# Fitting an antibody to a Gilvibacter sigma factor sensor

How can an antibody cover a largely helical surface where nonpolar side chains lie among amides, acids and bases? Burying nonpolar groups is generally favorable, but polar groups that lose their water need new partners. That is the problem posed by this site on the sensor of ECF-type sigma factor from Gilvibacter.

Target sequence: MKKFYYILLLSFMLIGFSADAQRQRPNPGEIEAQKTAFITNNLDLTPEQAQKFWPIYNASEKRMESIRRQQREALMKVRLNGGAVSDSEAWDLIENLMSWEQSMLDERKNLVAQLKGVVTPQQILKLKRAEEEFKRRLLQAMQRRRKN

Starting antibody Fv: VH: EVQLQQSGPELVQPGASVKISCKTSGYTFTDYIMHWVKQSHGKSLEWIGGIQPGNGAKSYKQSFKDKATLTVDKSSSTAYMELNSLTSEDSAVYYCATGAFLYWGQGTLVTVSA VL: DILLTQSPAILSVSPGERVSFSCRASQSIGFILHWFQQRINGSPRLLIEYADTLASGIPSRFSGSGSGTDFTLTINSVESEDIADYYCQQVFKWPYTFGSGTKLEIK

A model of the two together, with the target as the first chain:
Amino acid sequence: MKKFYYILLLSFMLIGFSADAQRQRPNPGEIEAQKTAFITNNLDLTPEQAQKFWPIYNASEKRMESIRRQQREALMKVRLNGGAVSDSEAWDLIENLMSWEQSMLDERKNLVAQLKGVVTPQQILKLKRAEEEFKRRLLQAMQRRRKN
Amino acid sequence: EVQLQQSGPELVQPGASVKISCKTSGYTFTDYIMHWVKQSHGKSLEWIGGIQPGNGAKSYKQSFKDKATLTVDKSSSTAYMELNSLTSEDSAVYYCATGAFLYWGQGTLVTVSA
Amino acid sequence: DILLTQSPAILSVSPGERVSFSCRASQSIGFILHWFQQRINGSPRLLIEYADTLASGIPSRFSGSGSGTDFTLTINSVESEDIADYYCQQVFKWPYTFGSGTKLEIK
């Protein structure tokens, strides 16, 4: 199971859908397969490149999700406290948030370094846009299903 | 403007080989996989394989692995497909396509005479 | 290999009519499907990418829909220049495959 799978599944569960409503959602394996096909196509990866790219990318996403989880936990702590924090606690949180953003940037730099020699730099340039466009298409598809 | 100009029609005997060229212009040759597609008379399109010109990485549909050989010449922005050991089953129009199938060549008719 | 089944094989319509082309995949491919037009003696022309997005330069009378296994290409008002064969293609996984095609004729 991929990190995107758990995040997306938890989003649907928090909306409080019944068991019958859950049958109408894409299964998490299908969403991950669509993402794989979409990014592979948008970077124009060959099968040989994809075989090497995907283990590297998936490992990077696992590490990135670990950082995002820490960020979410810190922000949840403030929310559970009704937004009340001391000046000292607020400054500590600000510093940690900046530190987590630096760690996410470092992880993206590490991903790029690992992809050298696996894919072309032109393919790497397309990665961020492909990721954002996939998320946009997935969100639009979920919104259309709700309206119908 | 993007152009994919394929070599002209081929009339060949069984057992021969043919090498089809696809000369490109109007885009960066190494940005996209060059795909090759077969269309037999009155039949649908069949993907043969593709080659990434930047590093020469290639893939083939299994049924074409022993039939087709894909190559590129980066200096002339030209892709090639060689078909070997031709039979009447290889008579078709062959297309090159790139830009994630946005741009297509005009097609090359290969006729294998009996 | 993923089989794409197109139906019907031939559509005959009058100018100005709405027409729909069907493509069914042998397994779920999400939205990872393209549509092509091929006029007589012409090369394939990309119409729709990723089930519902018009390719560059394609008239708005063309639209696409569907996901999973069932896909539809629609021309909302057929013009004489639309006489062609129409193909769906999956790029969900290798090998890429095309449907058998539907021929559009004008009465």
């Amino acid at each position: 199971m991929k990190k995107f799978y758990y995040i997306l599944l938890l989003s649907f569960m928090l909306i409080g859908f019944s068991a019958d409503a859950q049958r109408q959602r894409p299964n998490p394996g299908e969403i991950e397969a669509q993402k794989t096909a979409f990014i592979t196509n948008n970077l124009d990866l060959t099968p040989e490149q994809a075989q090497k790219f995907w283990p590297i990318y998936n490992a990077s996403e696992k590490r990135m999700e670990s950082i995002r989880r820490q960020q979410r936990e810190a922000l949840m702590k403030v929310r559970l406290n009704g937004g009340a924090v001391s000046d000292s606690e607020a400054w500590d949180l600000i510093e940690n948030l900046m530190s987590w953003e630096q760690s996410m940037l470092d992880e993206r730099k590490n991903l790029v370094a690992q992809l050298k020699g696996v894919v072309t730099p032109q393919q790497i340039l397309k990665l961020k846009r492909a990721e954002e466009e996939f998320k946009r298409r997935l969100l639009q598809a979920m919104q259309r299903r709700r309206k119908n | 403007e993007v152009q994919l100009q394929q070599s002209g029609p081929e009339l060949v005997q069984p057992g021969a080989s043919v090498k089809i060229s696809c000369k490109t212009s109007g885009y960066t040759f190494t940005d996209y996989i060059m795909h090759w597609v077969k269309q037999s008379h009155g039949k649908s399109l069949e993907w043969i394989g593709g080659i990434q010109p930047g590093n020469g990485a290639k893939s083939y549909k299994q049924s074409f692995k022993d039939k087709a050989t894909l190559t590129v010449d980066k200096s002339s922005s030209t892709a090639y497909m060689e078909l070997n050991s031709l039979t009447s089953e290889d008579s078709a129009v062959y297309y090159c396509a790139t830009g994630a199938f946005l741009y297509w060549g005009q097609g090359t008719l290969v006729t294998v005479s009996a | 290999d993923i089989l794409l089944t197109q139906s019907p094989a031939i559509l005959s319509v009058s100018p100005g009519e709405r027409v729909s082309f069907s493509c069914r995949a042998s397994q779920s491919i999400g939205f990872i499907l393209h549509w092509f037009q091929q006029r007589i003696n012409g090369s394939p022309r990309l119409l729709i990418e990723y089930a519902d997005t018009l390719a560059s330069g394609i008239p708005s009378r063309f639209s696409g829909s569907g996901s999973g296994t069932d896909f539809t290409l629609t021309i909302n008002s057929v013009e004489s220049e639309d006489i062609a064969d129409y193909y769906c293609q999956q790029v969900f996984k290798w090998p890429y495959t095309f449907g058998s095609g539907t021929k559009l004729e004008i009465k």

All structures and binding outcomes here are computer predictions, not measurements. Numbering runs sequentially along each chain. Antibody residues are marked heavy or light, and unmarked residues belong to the target. Each round is compared with the parent sequence, the best design so far.

## Light V91L

What is your verdict on light V91L: a help, a hindrance, or neither? Neither, according to the prediction.

In CDR-L3, light V91 rests against target N41 and hydrogen-bonds to it through the backbone. Leucine does the same, so its extra carbon seems to add little. The parent sequence stays.

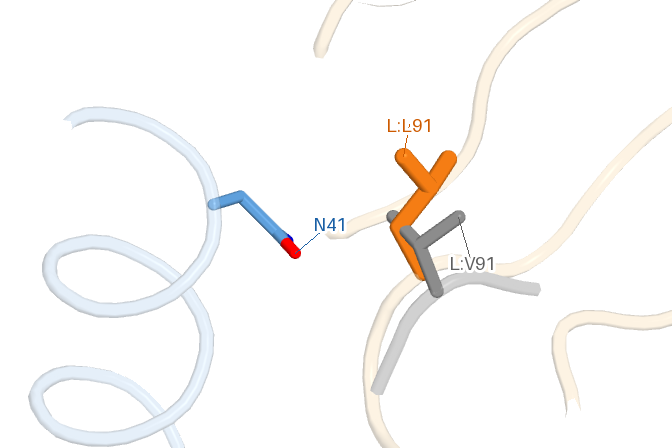
Light V91L beside target N41, with the old side chain gray, the new one orange and the target blue. Throughout, dashed lines are the polar contacts of just the one model drawn; some don't hold up in repeat predictions, and the text doesn't count them.

## Light Y50L/Y96R

Would you expect light Y50L/Y96R to help engage the target? No, it should hinder engagement.

Light Y50 in CDR-L2 lies against target F38 and R137 and hydrogen-bonds to N42, while light Y96 in CDR-L3 hydrogen-bonds to N41. The variant cannot be placed reliably, so its contacts are unknown and either change could be responsible. Both are dropped.

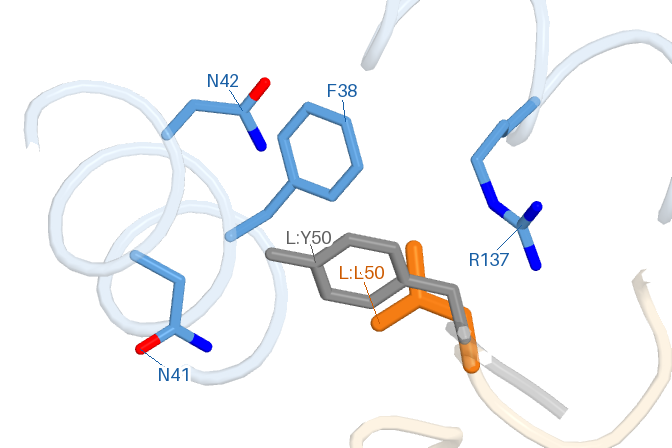
Light Y50L with target F38, N41, N42 and R137.

## Heavy I33L / light D52Y

Does heavy I33L / light D52Y represent an improvement in binding? Yes, a predicted improvement.

In CDR-H1, heavy L33 keeps isoleucine's packing and backbone hydrogen bond with target D44 but leaves T46. In CDR-L2, light 52 trades salt bridges with R137 and R144 for packing against Q140, A141 and R144. Light F31 also gains contact with L138 and A141 and a backbone hydrogen bond to Q34. Broader packing may outweigh the lost charge pairing, though neither change is tested alone. Both carry forward.

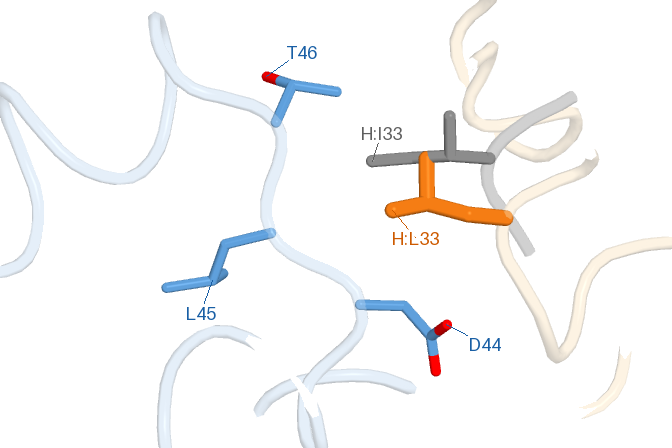
Heavy I33L with target D44, L45 and T46.

## Heavy Y32R

What happens to binding with heavy Y32R? It is predicted to stay roughly unchanged.

Like tyrosine, arginine at this CDR-H1 position lies against target D44, and it adds a salt bridge there. However, it sits near the positive K126, and heavy L33 loses its backbone hydrogen bond to D44. These effects may cancel. The change is not kept.

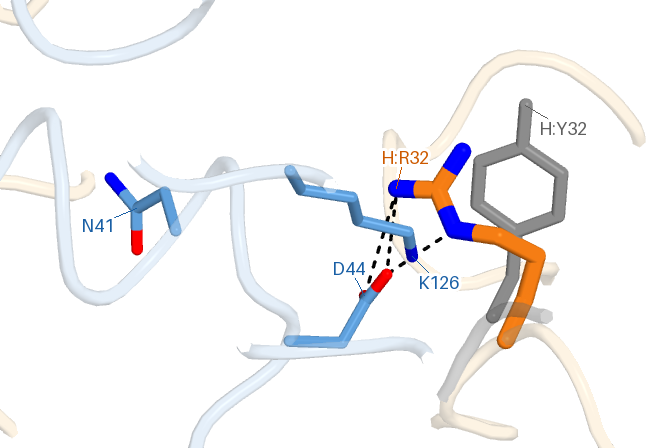
Heavy Y32R with target N41, D44 and K126.

## Light F31Y/I32Y

Is light F31Y/I32Y a help, a hindrance, or neither? A large hindrance, as modelled.

In the parent sequence, these CDR-L1 residues cover much nonpolar surface: light F31 meets target Q34, F134, R137, L138 and A141, and light I32 meets A37 and F38. The variant has no dependable bound arrangement. Buried hydroxyls or extra bulk might be the cause, and both changes are discarded.

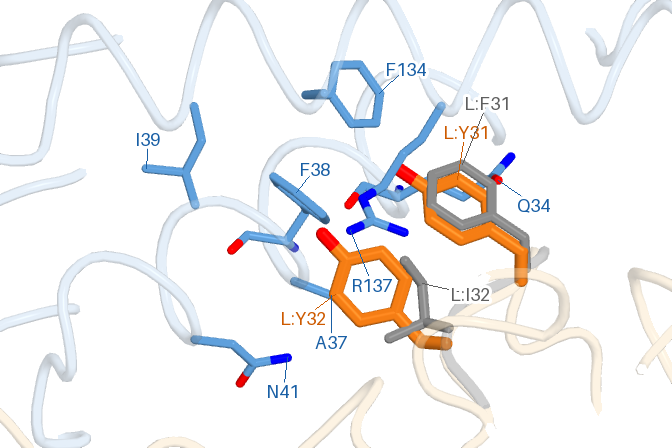
Light F31Y/I32Y laid onto the earlier design's pose, with target Q34, A37, F38, I39, N41, F134 and R137.

## Light V91T

Would you expect light V91T to aid engagement? Yes, the prediction is that it helps.

Threonine keeps the backbone hydrogen bond to target N41 and replaces valine's packing with a side-chain hydrogen bond to it. Since leucine makes little difference here, a hydroxyl seems to suit this amide better than added hydrocarbon. Light T91 joins the parent sequence.

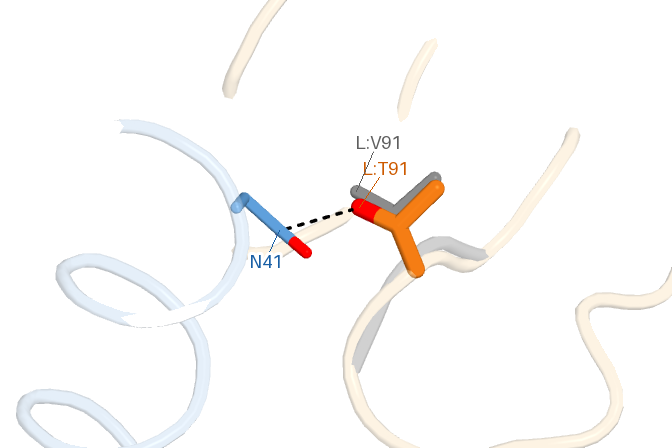
Light V91T with target N41.

## Heavy Y32R/L33M

Is heavy Y32R/L33M an improvement? Yes, computed binding improves.

Where tyrosine rests against target D44, heavy R32 forms a salt bridge and also hydrogen-bonds to the backbone of N41, although K126 remains close. Heavy M33 preserves the packing and backbone hydrogen bond with D44. That bond is lost when arginine is tried beside leucine, so methionine may accommodate arginine better, but light V91T has also arrived since that round. Both changes are kept.

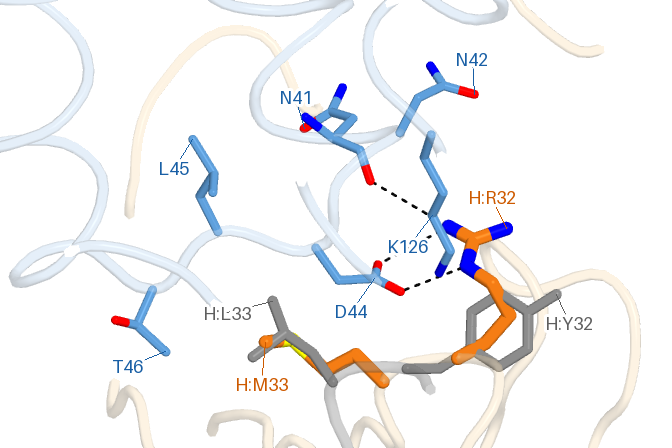
Heavy Y32R/L33M with target N41, N42, D44, L45, T46 and K126.

## Light Y50L

What happens if we go with light Y50L alone? Predicted binding gets much weaker.

Tyrosine offers a flat ring to target F38 and R137 and a hydroxyl to N42. Leucine has neither feature, and its placement is too uncertain to interpret. This round isolates the value of light Y50 without separating ring from hydroxyl. Tyrosine stays.

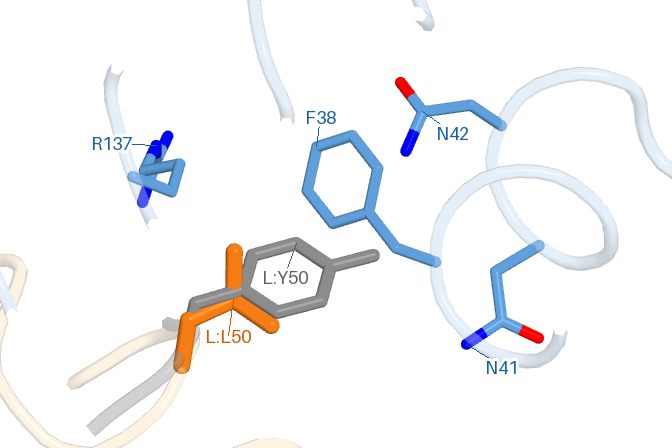
Light Y50L with target F38, N41, N42 and R137.

## Light I32F/W94F

How would you judge light I32F/W94F: help, hindrance, or neither? A major predicted hindrance.

Light I32 touches target A37, while light W94 in CDR-L3 spans T40, L45, T46, P47 and A50. No trustworthy complex emerges for the variant. Phenylalanine might crowd the first site or underfill the second, and neither change is retained.

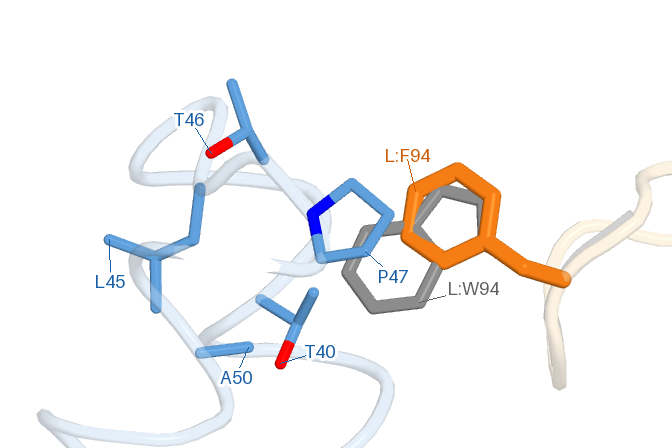
Light W94F with target T40, L45, T46, P47 and A50.

## Light Y96F

Should light Y96F help the antibody engage its target? Yes, it is expected to help.

Removing the hydroxyl eliminates a hydrogen bond to target N41, which phenylalanine only grazes. The contacts do not explain the gain, although light T91 may have made that hydroxyl dispensable. Light F96 carries forward.

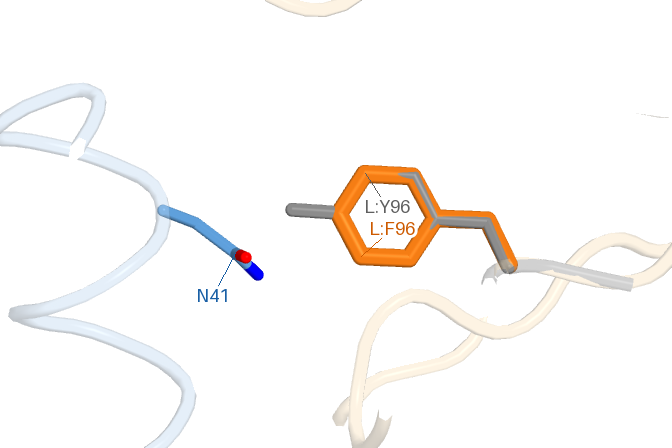
Light Y96F with target N41.

## Heavy G99K

Does heavy G99K improve binding? No; modelled binding is neither better nor worse.

Neither glycine nor lysine at this CDR-H3 position makes lasting contact with the target, which probably explains why the added length and charge matter little. The parent sequence stands.

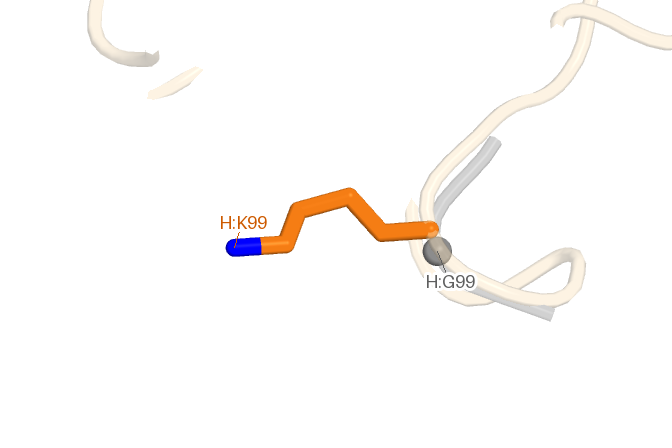
Heavy G99K, with no target residue close enough to draw.

## Heavy A57S/S59N

What becomes of binding with heavy A57S/S59N? It stays about the same in the prediction.

In CDR-H2, heavy S57 settles against target T46, which alanine only brushes. Heavy N59 rests on P47 as serine does. Neither new side chain gains a hydrogen bond to the target, perhaps explaining the tie. The pair is left behind.

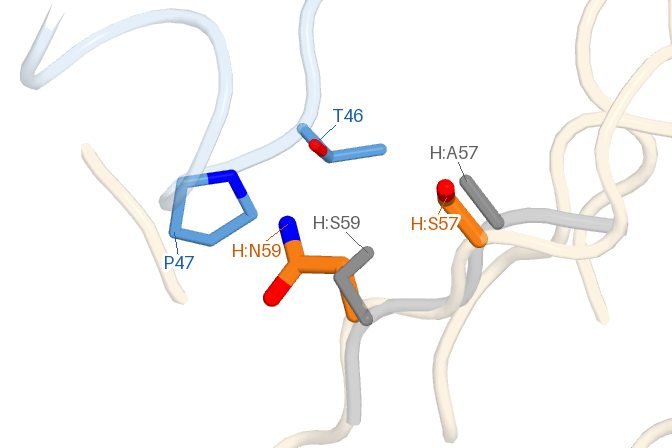
Heavy A57S/S59N with target T46 and P47.

## Heavy R32N / light Y50K

What is your call on heavy R32N / light Y50K: help, hindrance, or neither? A severe hindrance, by computation.

Asparagine cannot reproduce heavy R32's salt bridge with target D44. Lysine removes the tyrosine that meets F38, N42 and R137, and its charge could repel R137. The variant's position is unresolved, so these are inferences, though they fit the result for light Y50L. Both changes are rejected.

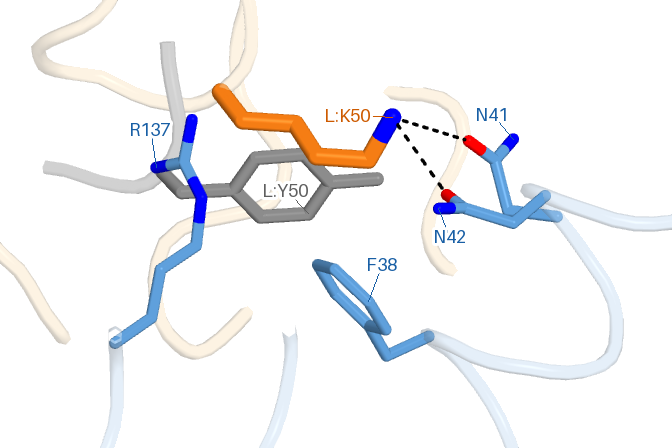
Light Y50K with target F38, N41, N42 and R137.

## Light I32L/Y52K

Would you expect light I32L/Y52K to strengthen engagement? No, it is predicted to weaken it greatly.

Light L32 reaches target Q34 and F38 as well as isoleucine's partner A37. Light K52 gives up tyrosine's packing on A141 and R144 and only skims the latter, possibly through charge repulsion. Heavy D31 also loses its salt bridge with K126, and heavy Q52 its hydrogen bond to Q49. Either change could contribute, and neither is adopted.

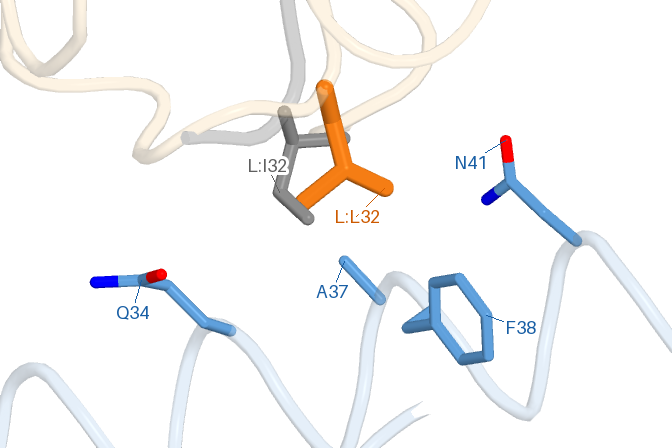
Light I32L with target Q34, A37, F38 and N41.

## Heavy M33R/A57Q

Does heavy M33R/A57Q represent an improvement? No, a large predicted regression.

Heavy R33 keeps methionine's contacts with target D44, touches T46 and hydrogen-bonds to the backbone of L45. Heavy Q57 replaces alanine's glancing contact with a hydrogen bond to T46 and packing on T46 and E48. However, heavy D31 loses its salt bridge with K126, and heavy Q52 its hydrogen bonds to Q49 and the D44 backbone. The longer side chains may disturb more valuable interactions than they create. The parent sequence stays.

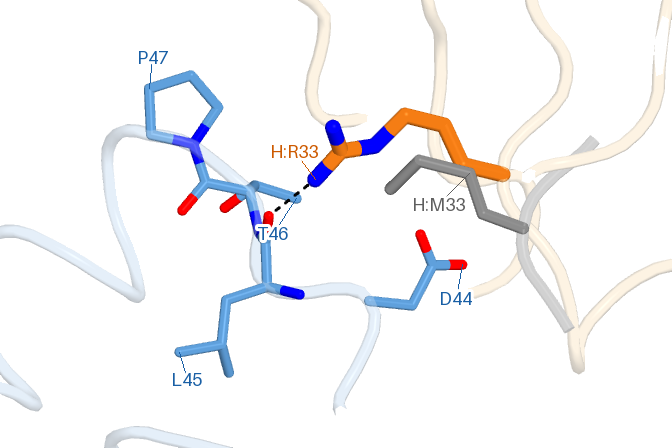
Heavy M33R with target D44, L45, T46 and P47.

## What this target wants

The best design carries heavy Y32R/I33M and light D52Y/V91T/Y96F. It is predicted to bind far better than the start, with a confidently modelled interface.

Its sequence: VH: EVQLQQSGPELVQPGASVKISCKTSGYTFTDRMMHWVKQSHGKSLEWIGGIQPGNGAKSYKQSFKDKATLTVDKSSSTAYMELNSLTSEDSAVYYCATGAFLYWGQGTLVTVSA VL: DILLTQSPAILSVSPGERVSFSCRASQSIGFILHWFQQRINGSPRLLIEYAYTLASGIPSRFSGSGSGTDFTLTINSVESEDIADYYCQQTFKWPFTFGSGTKLEIK

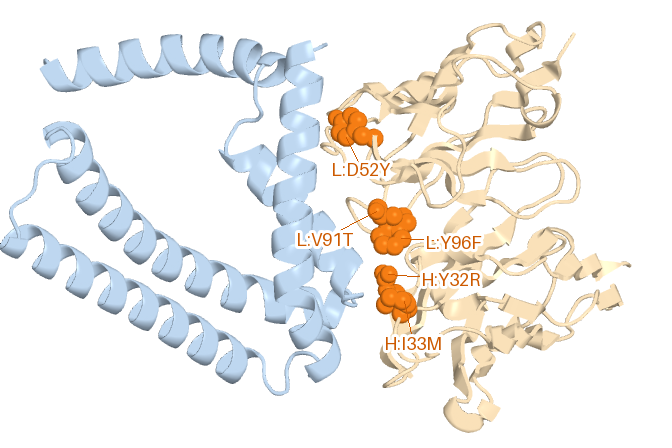
The final complex, with the target pale blue, the binder pale orange and side chains that differ from the start as orange spheres.

The predictions favor aromatic coverage by the light chain: light F31 against target Q34, F134 and L138, light Y50 against F38 and R137, light Y52 against A141 and R144, light F92 against A33 and A37, and light W94 around P47. Of these, only light Y50 is tested alone.

Near target N41, they favor a small hydroxyl side chain at light 91, together with phenylalanine at light 96. At target D44, they favor positive heavy R32 beside flexible, nonpolar heavy M33, with heavy D31 and heavy Q52 keeping their polar partners.

They argue against replacing light Y50 with leucine. Less certainly, because the changes come in pairs, they disfavor tyrosine at light 31, replacement of light I32, a smaller ring at light 94, lysine facing the target's arginines, and long polar side chains at heavy 33 and heavy 57.